Q: The target is a Flavobacterium DNA-binding transcriptional regulator with an XRE-family HTH domain.

Target sequence: MKSFNSILYQILGAKIKSRREELNMNQNELGQKVDIGRASISNIEKGRQKPPLSVIYKICHQLDVDVHSILPTYIEIENELKNENDSSFKKLFDHYDLDEQTQKEIDDLFKDL

Starting minibinder: SSKRKKKIVKELERELEEHDGKELTEEDLVKRLKENGFTEIQAIVIAKKLIITFKLRKSLRDGQ

Predicted structure:
């Protein structure tokens, strides 16, 4: 199961990538502007590397965006974490070949928890 | 019955929370669920879902 921190940096990286592409800027160009190697930019965009806050500010400056538009909200992280867990439950139901009624019965047990 | 089944699931969820998930293994959960009217396959699936739900809530609570 993915964690809060993992999801946080995946969303952060996706927003950086999206904005960079809006500006028709490649990863090497962004890296040069913030004094970071292209491989590090790639890893940040994939959520594999967790940049310090100062680097996030430098990236936002070069991408001409507010830090608040790049940082994920708690609600965004929560929703994505729930989506990952829903996907995990679906895989679980598929693995055990549960029919739709049994899946609904199990889901109903959890509704009020 | 549906009431018994819902009661044991709620009780197991509480026990996971009370002991920070440290005193109930998946095997313990499966055993308890089977004693309360679930089939083995149902018990396995519900036990795994209880553990995943507990870990999700802890992750959200701790910001981890």
């Amino acid at each position: 199961m993915k964690s809060f921190n993992s999801i946080l940096y995946q969303i952060l990286g996706a927003k950086i990538k999206s904005r960079r592409e809006e500006l028709n800027m490649n990863q090497n160009e962004l890296g040069q502007k913030v004094d970071i190697g292209r491989a590090s930019i790639s890893n940040i965009e994939k959520g594999r590397q967790k940049p310090p806050l100062s680097v996030i500010y430098k990236i936002c400056h070069q991408l001409d965006v507010d830090v608040h538009s790049i940082l994920p909200t708690y609600i965004e992280i929560e929703n994505e974490l729930k989506n990952e867990n829903d996907s995990s439950f679906k895989k679980l139901f598929d693995h055990y070949d549960l029919d739709e009624q049994t899946q609904k019965e199990i889901d109903d047990l959890f509704k009020d928890l | 019955s549906s009431k018994r089944k819902k009661k044991i699931v709620k009780e197991l969820e509480r026990e996971l929370e009370e002991h920070d998930g440290k005193e109930l293994t998946e095997e313990d959960l499966v055993k308890r669920l089977k004693e309360n009217g679930f089939t083995e396959i149902q018990a396995i699936v519900i036990a795994k879902k209880l553990i995943i739900t507990f870990k999700l809530r802890k992750s959200l609570r701790d910001g981890q």

A: All structures and binding outcomes here are computed, not measured.

Q: Would a candidate with p.Lys6Met, p.Ile52Asn and p.Ser59Trp be predicted to bind less well than the start?

A: Yes, far less well, so the start remains the current lead. In it, binder Lys6 forms a salt bridge with target Asp112, Ile52 rests against target Asn85 and Phe89, and Ser59 hydrogen-bonds to target Phe4's backbone. The candidate has no reliable pose, leaving the cause unclear.

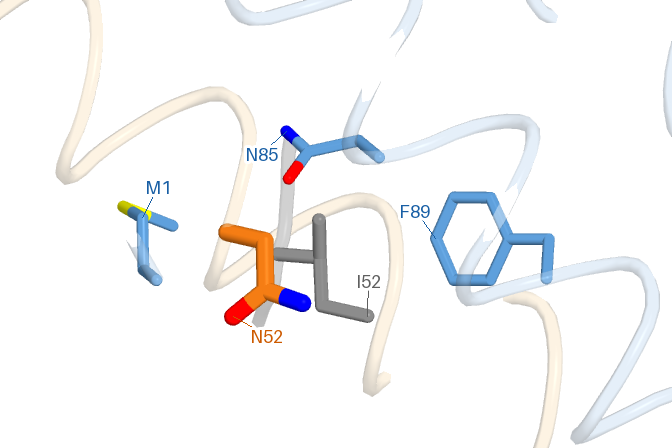
Binder edit p.Ile52Asn beside Asn85 and Phe89, with the old side chain gray, the new orange and target residues blue. In every panel, a dashed line is a polar contact in that particular model; the text counts only contacts that most of the models share.

Q: Could p.Leu56Lys with p.Gln64Lys weaken the interaction?

A: Yes, it likely weakens it greatly, and both are dropped. No dependable pose emerges. Binder Leu56, in helix 3, lies against target Leu81 and Asn85, where a charge may be unwelcome.

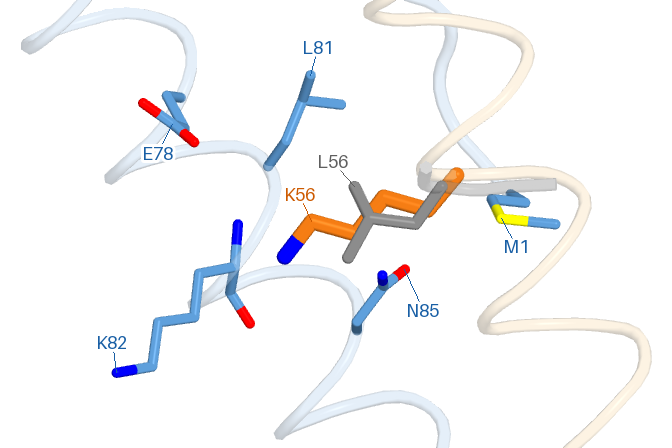
Edit p.Leu56Lys near target Leu81 and Asn85.

Q: What is the predicted impact of p.Val45Ile, p.Leu56Met and p.Leu60Met?

A: Binding is essentially unaffected, so the lead stands. Binder Ile45 keeps target Phe93, Tyr96, Leu98 and Ile106, losing Leu92, and both methionines still touch target Leu81. Similar hydrophobic side chains seem acceptable here.

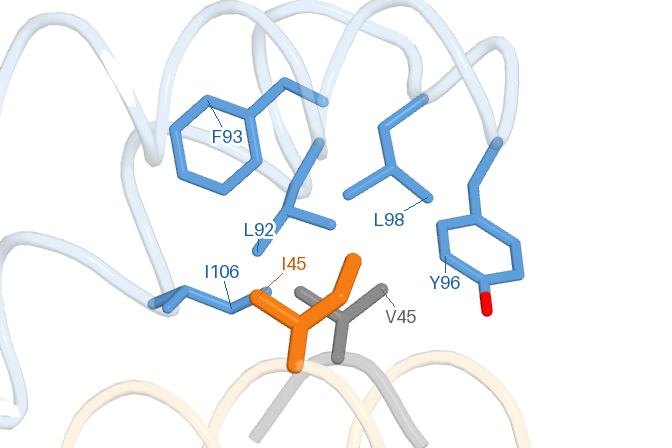
Edit p.Val45Ile among target Phe93, Tyr96, Leu98 and Ile106.

Q: True or false: p.Leu50Val with p.Leu60Tyr is expected to cost binding.

A: True, a great deal, and neither is kept. Binder Leu50 meets target Phe110, and Leu60 meets target Glu78 and Leu81. Valine may fall short or tyrosine may crowd, but the pose is too uncertain to tell.

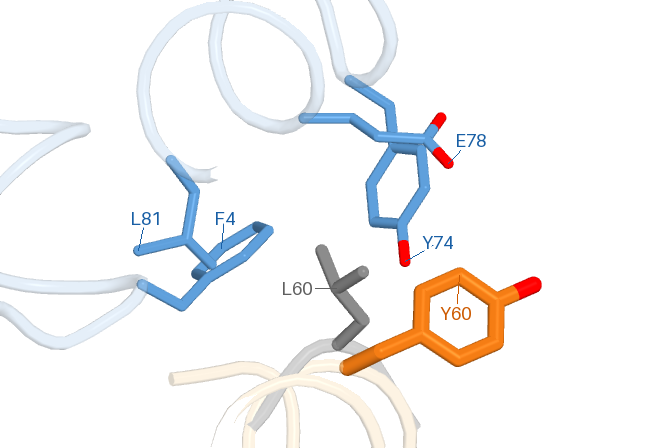
Edit p.Leu60Tyr, overlaid on the earlier pose, near target Tyr74, Glu78 and Leu81.

Q: Which way do p.Val9Ala and p.Val45Met push predicted binding?

A: Downward, so the lead holds. Binder Ala9 touches target Leu113 and Met45 adds target Phe89, but binder Ile46 loses target Ile106, and the salt bridge from binder Lys49 to target Asp107 disappears. The longer methionine may displace its neighbors.

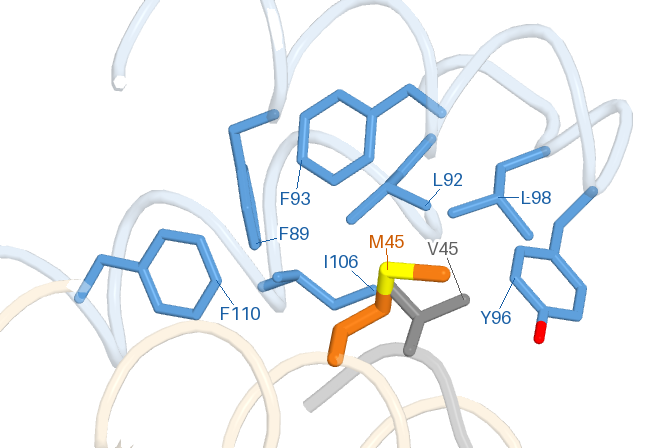
Edit p.Val45Met among target Phe89, Phe93 and Tyr96.

Q: Would p.Ile41Met, p.Arg57Val and p.Leu60Ile give poorer modelled binding?

A: Yes, and they are discarded. Binder Met41 keeps target Tyr96, but Val57 gives up arginine's hydrogen bond to target Leu113's backbone, and Ile60 loses target Glu78. Both beta-branched replacements may also suit the helix poorly.

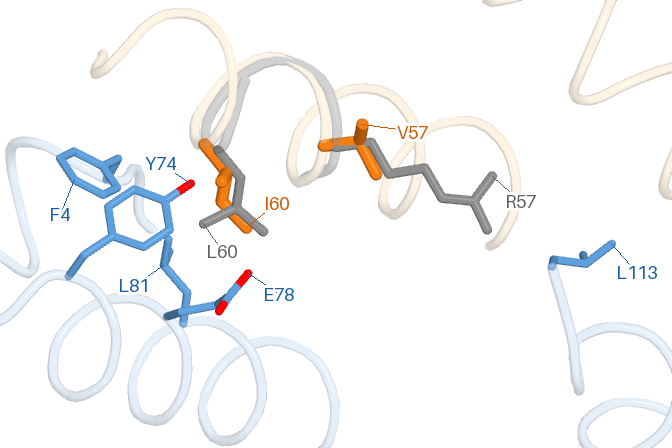
Edits p.Leu60Ile and p.Arg57Val with target Glu78, Leu81 and Leu113.

Q: Could p.Val9Ala, p.Lys10Gly and p.Ile52Val weaken the interaction?

A: Unlikely; predicted binding stays similar, and the lead is unchanged. In binder helix 1, Ala9 meets target Leu109 while Gly10 only grazes target Leu113. Binder Val52 swaps target Asn85 for Met1 but keeps hydrophobic contact with Phe89.

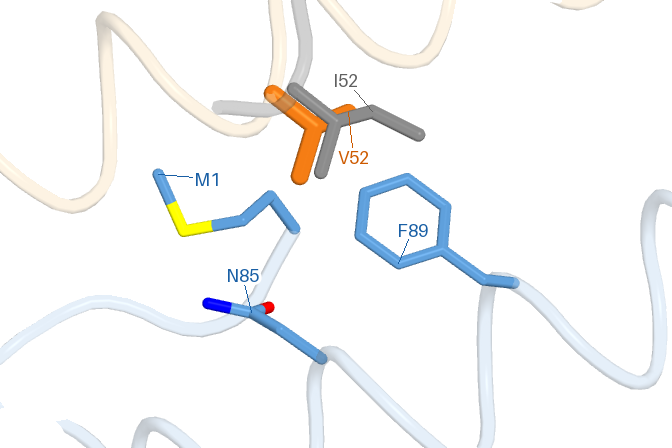
Edit p.Ile52Val with target Met1, Asn85 and Phe89.

Q: How do p.Ile41Ala, p.Lys49Met and p.Asp62Glu affect computed binding strength?

A: It increases, and this candidate becomes the current lead. Binder Met49 trades the salt bridge to target Asp107 for contact with Phe93 and Ile106, keeping Phe89 and Phe110. Methionine plausibly suits this oily patch better than lysine, though no edit is tested alone. Binder Ala41 loses target Tyr96, and position 62 makes no lasting contact either way.

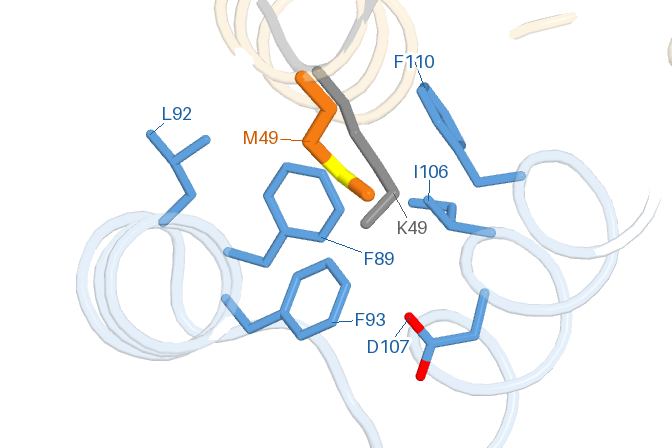
Edit p.Lys49Met among target Phe89, Phe93, Ile106 and Phe110.

Q: True or false: p.Ile46Thr with p.Ser59Ala should cost binding.

A: False; predicted binding improves, and both join the lead. Binder Thr46 keeps target Phe110, while binder Gln42 picks up the target Ile106 contact it leaves. Binder Ser59 only brushes the target in the previous lead, whereas helix-friendly alanine settles against target Ser3 and Leu81, which may help.

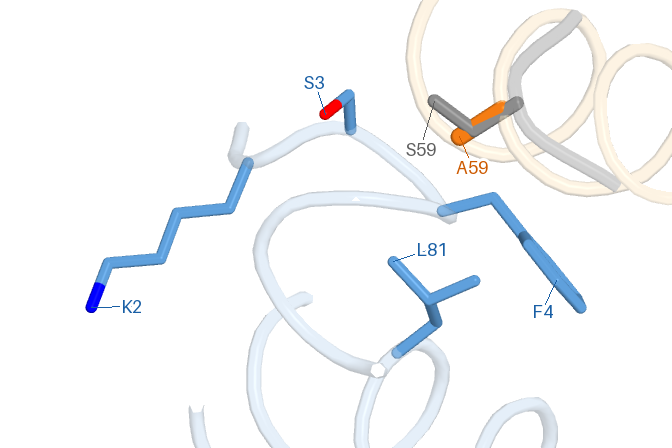
Edit p.Ser59Ala beside target Ser3 and Leu81.

Q: Where do p.Val45Tyr, p.Leu56Tyr and p.Arg57Glu send predicted binding?

A: Sharply downward, with no trustworthy pose, so the lead stays. Tyrosines may overfill the hydrophobic sites of binder Val45 and Leu56. Binder Glu57 also puts a negative charge where arginine meets Leu113, at the target's acidic end.

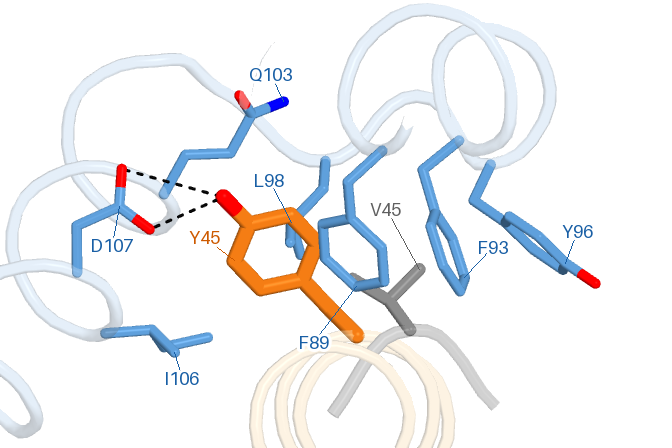
Edit p.Val45Tyr among target Phe93, Tyr96 and Leu98.

Q: Would the p.Lys5Arg, p.Lys48Ile and p.Ile52Leu candidate be expected to bind less well?

A: No, about as well, and it is not adopted. Binder Arg5 exchanges contact with target Leu109 for a salt bridge to Glu105. Binder Ile48 retains only target Leu92, and Leu52 only target Phe89. Gains and losses may cancel.

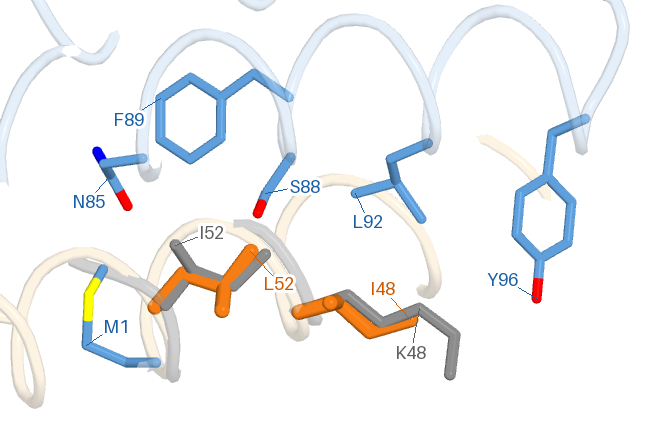
Edits p.Ile52Leu and p.Lys48Ile near target Phe89, Leu92 and Tyr96.

Q: Could p.Phe38Val with p.Gln64Asn weaken the interaction?

A: Yes, it likely does, and the lead holds. Binder Phe38 reaches from a loop to target Leu109, a contact the smaller valine loses. That is the likelier cause, since neither residue at binder position 64 steadily touches the target.

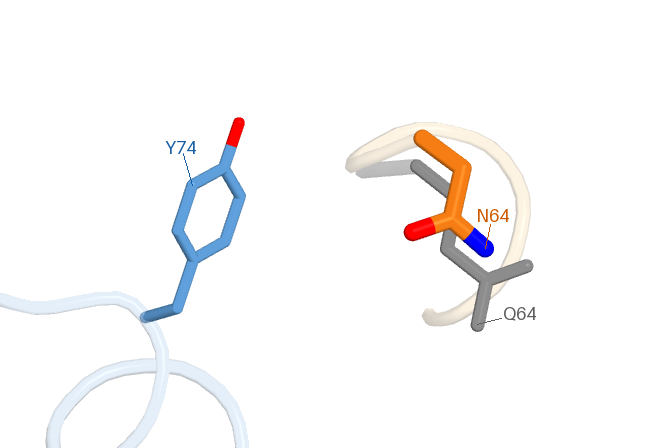
Edit p.Gln64Asn with target Tyr74.

Q: What is the modelled effect of p.Leu60Trp and p.Glu62Val?

A: Binding strength falls steeply, and both are dropped. Binder Val62 makes no stable contact. Trp60 spreads from target Glu78 onto Phe4, Tyr74, Ile77 and Leu81, but binder Ala59 loses target Leu81 and Ile52 loses target Asn85. The large ring may push the helix out of place.

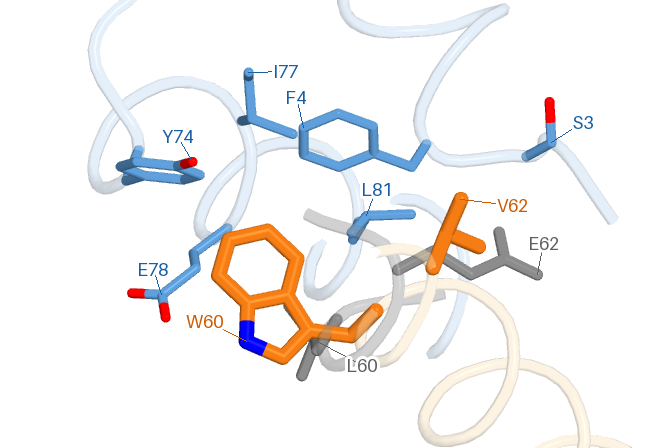
Edits p.Leu60Trp and p.Glu62Val near target Phe4, Tyr74, Glu78 and Leu81.

Q: True or false: p.Val45Met with p.Ala59Val is predicted to lose binding.

A: True, by a wide margin, so the lead stands. Binder Met45 adds target Leu92 and Ile106, and Val59 shifts from target Ser3 to Phe4, while binder Ile52 slips from target Asn85 to Leu92. Either enlargement may strain the fit.

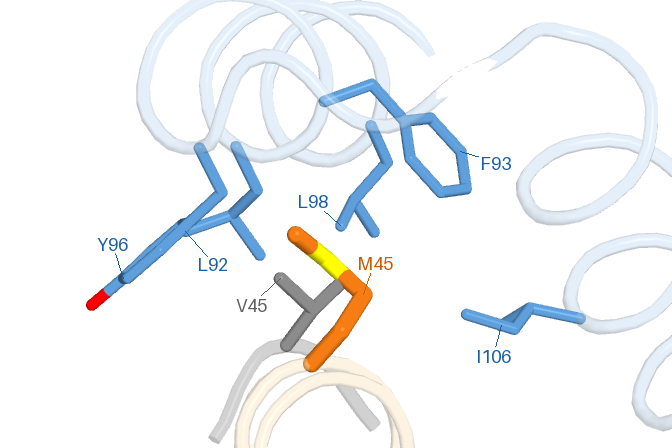
Edit p.Val45Met among target Leu92, Phe93, Tyr96 and Ile106.

Q: In which direction do p.Lys6Val and p.Val9Thr move computed binding?

A: It stays about level, and neither is kept. Binder Val6 holds target Leu109 without the Asp112 salt bridge, and Thr9 holds target Leu113 but not Leu109. That salt bridge appears dispensable.

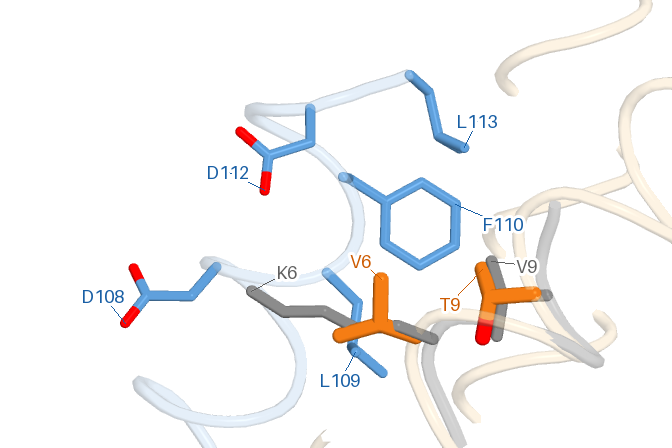
Edits p.Val9Thr and p.Lys6Val near target Leu109, Asp112 and Leu113.

Q: Would p.Lys5Ile, p.Leu50Phe and p.Ile52Thr lower predicted binding?

A: Yes, greatly, leaving the lead in place. Binder Ile5 and Phe50 keep target Leu109 and Phe110 respectively, while Thr52 retains target Phe89 but loses Asn85 and Ser88. Leucine loses those too without evident harm, so threonine's polarity or the bulk of Phe50 may matter more.

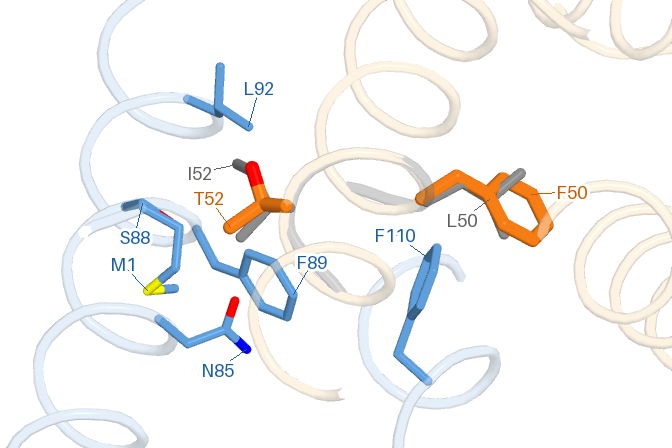
Edits p.Ile52Thr and p.Leu50Phe with target Phe89 and Phe110.

Q: Could p.Val45Ala, p.Leu50Val and p.Leu56Met weaken the interaction?

A: Yes, a large loss is predicted, and they are set aside. Binder Ala45 loses target Phe93 and only skims Tyr96 and Leu98, probably leaving a gap. Val50 still touches target Phe110, though both candidates carrying it fare badly. Met56, tolerated earlier, moves from target Leu81 to Lys82.

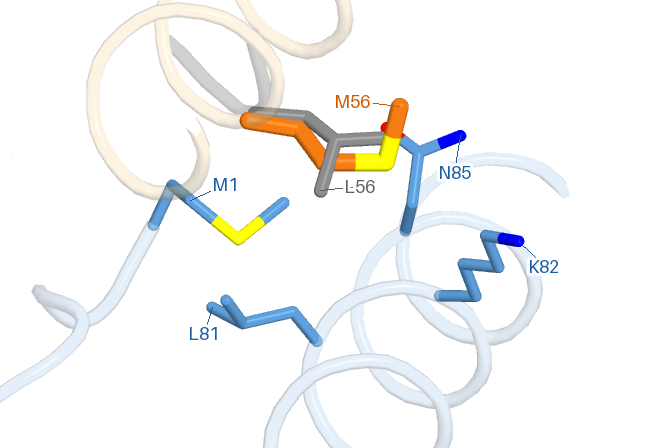
Edit p.Leu56Met near target Leu81, Lys82 and Asn85.

Q: What do p.Thr46Val and p.Leu56Trp do to expected binding strength?

A: It decreases, so the lead is unchanged. Binder Val46 gains target Ile106 and Trp56 gains target Lys82, but binder Val9, Gln42 and Ala59 lose target Leu109, Ile106 and Ser3 respectively. Tryptophan's bulk may shift the binder.

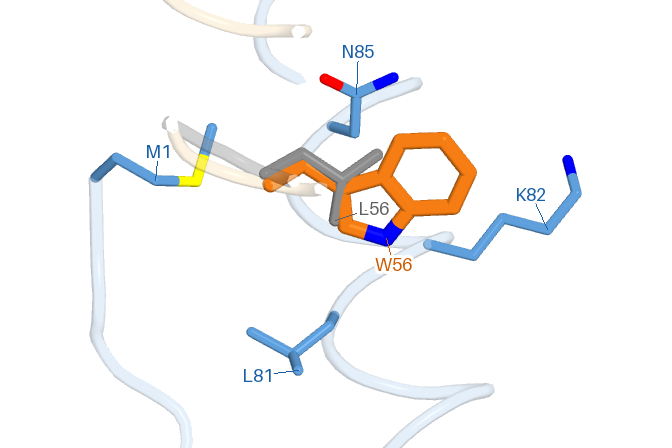
Edit p.Leu56Trp against target Leu81, Lys82 and Asn85.

Q: True or false: p.Gln42Glu with p.Arg57His would cost predicted binding.

A: False; it gains, and both are kept. Binder Glu42 touches target Thr102 and Ile106 as glutamine does, while His57 loses the hydrogen bond to target Leu113, so these contacts don't explain the gain. Elsewhere, binder Lys6 gains a hydrogen bond to target Asp108's backbone, Val9 moves from target Leu113 to Phe110, and Ile52 reaches target Leu92.

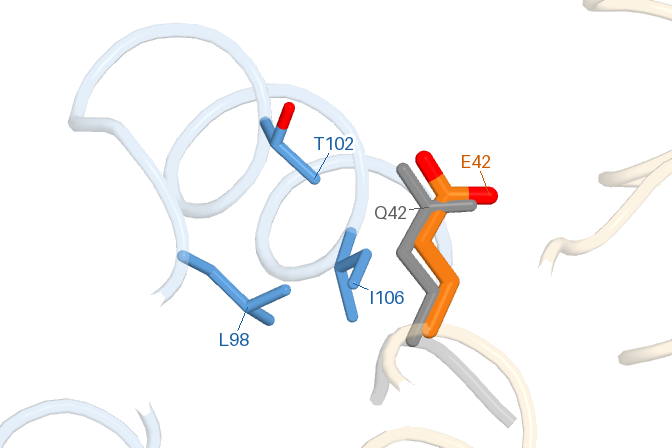
Edit p.Gln42Glu near target Thr102 and Ile106.

Q: Which design is best overall?

A: This last candidate, with a confidently modelled interface and far better predicted binding than the start. It carries p.Ile41Ala, p.Gln42Glu, p.Ile46Thr, p.Lys49Met, p.Arg57His, p.Ser59Ala and p.Asp62Glu.

Final sequence: SSKRKKKIVKELERELEEHDGKELTEEDLVKRLKENGFTEAEAIVTAKMLIITFKLHKALREGQ

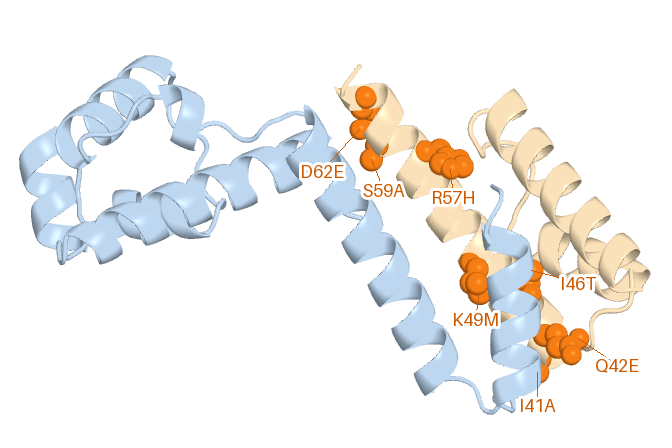
The final complex, with the target pale blue, the binder pale orange and side chains that differ from the start as orange spheres.

Q: What does this target want from a binder?

A: The predictions favor moderately sized hydrophobic side chains along helix 3, although grouped edits make each preference an inference. At the center, that means valine or isoleucine at binder position 45 against target Phe93, Tyr96 and Leu98; methionine at 49 among target Phe89, Phe93, Ile106 and Phe110; leucine at 50 on target Phe110; and isoleucine, leucine or valine at 52 on target Phe89.

Around target Glu78, Leu81 and Asn85, they favor leucine or methionine at binder positions 56 and 60, with a small alanine at 59. Binder Phe38 seems worth keeping against target Leu109, while helix 1 tolerates more change.

They disfavor aromatics at binder positions 45, 50, 56, 59 and 60, methionine or alanine at 45, valine at 50 or 59, polar residues at 52 and lysine at 56. A close fit appears to matter more than extra contacts or salt bridges.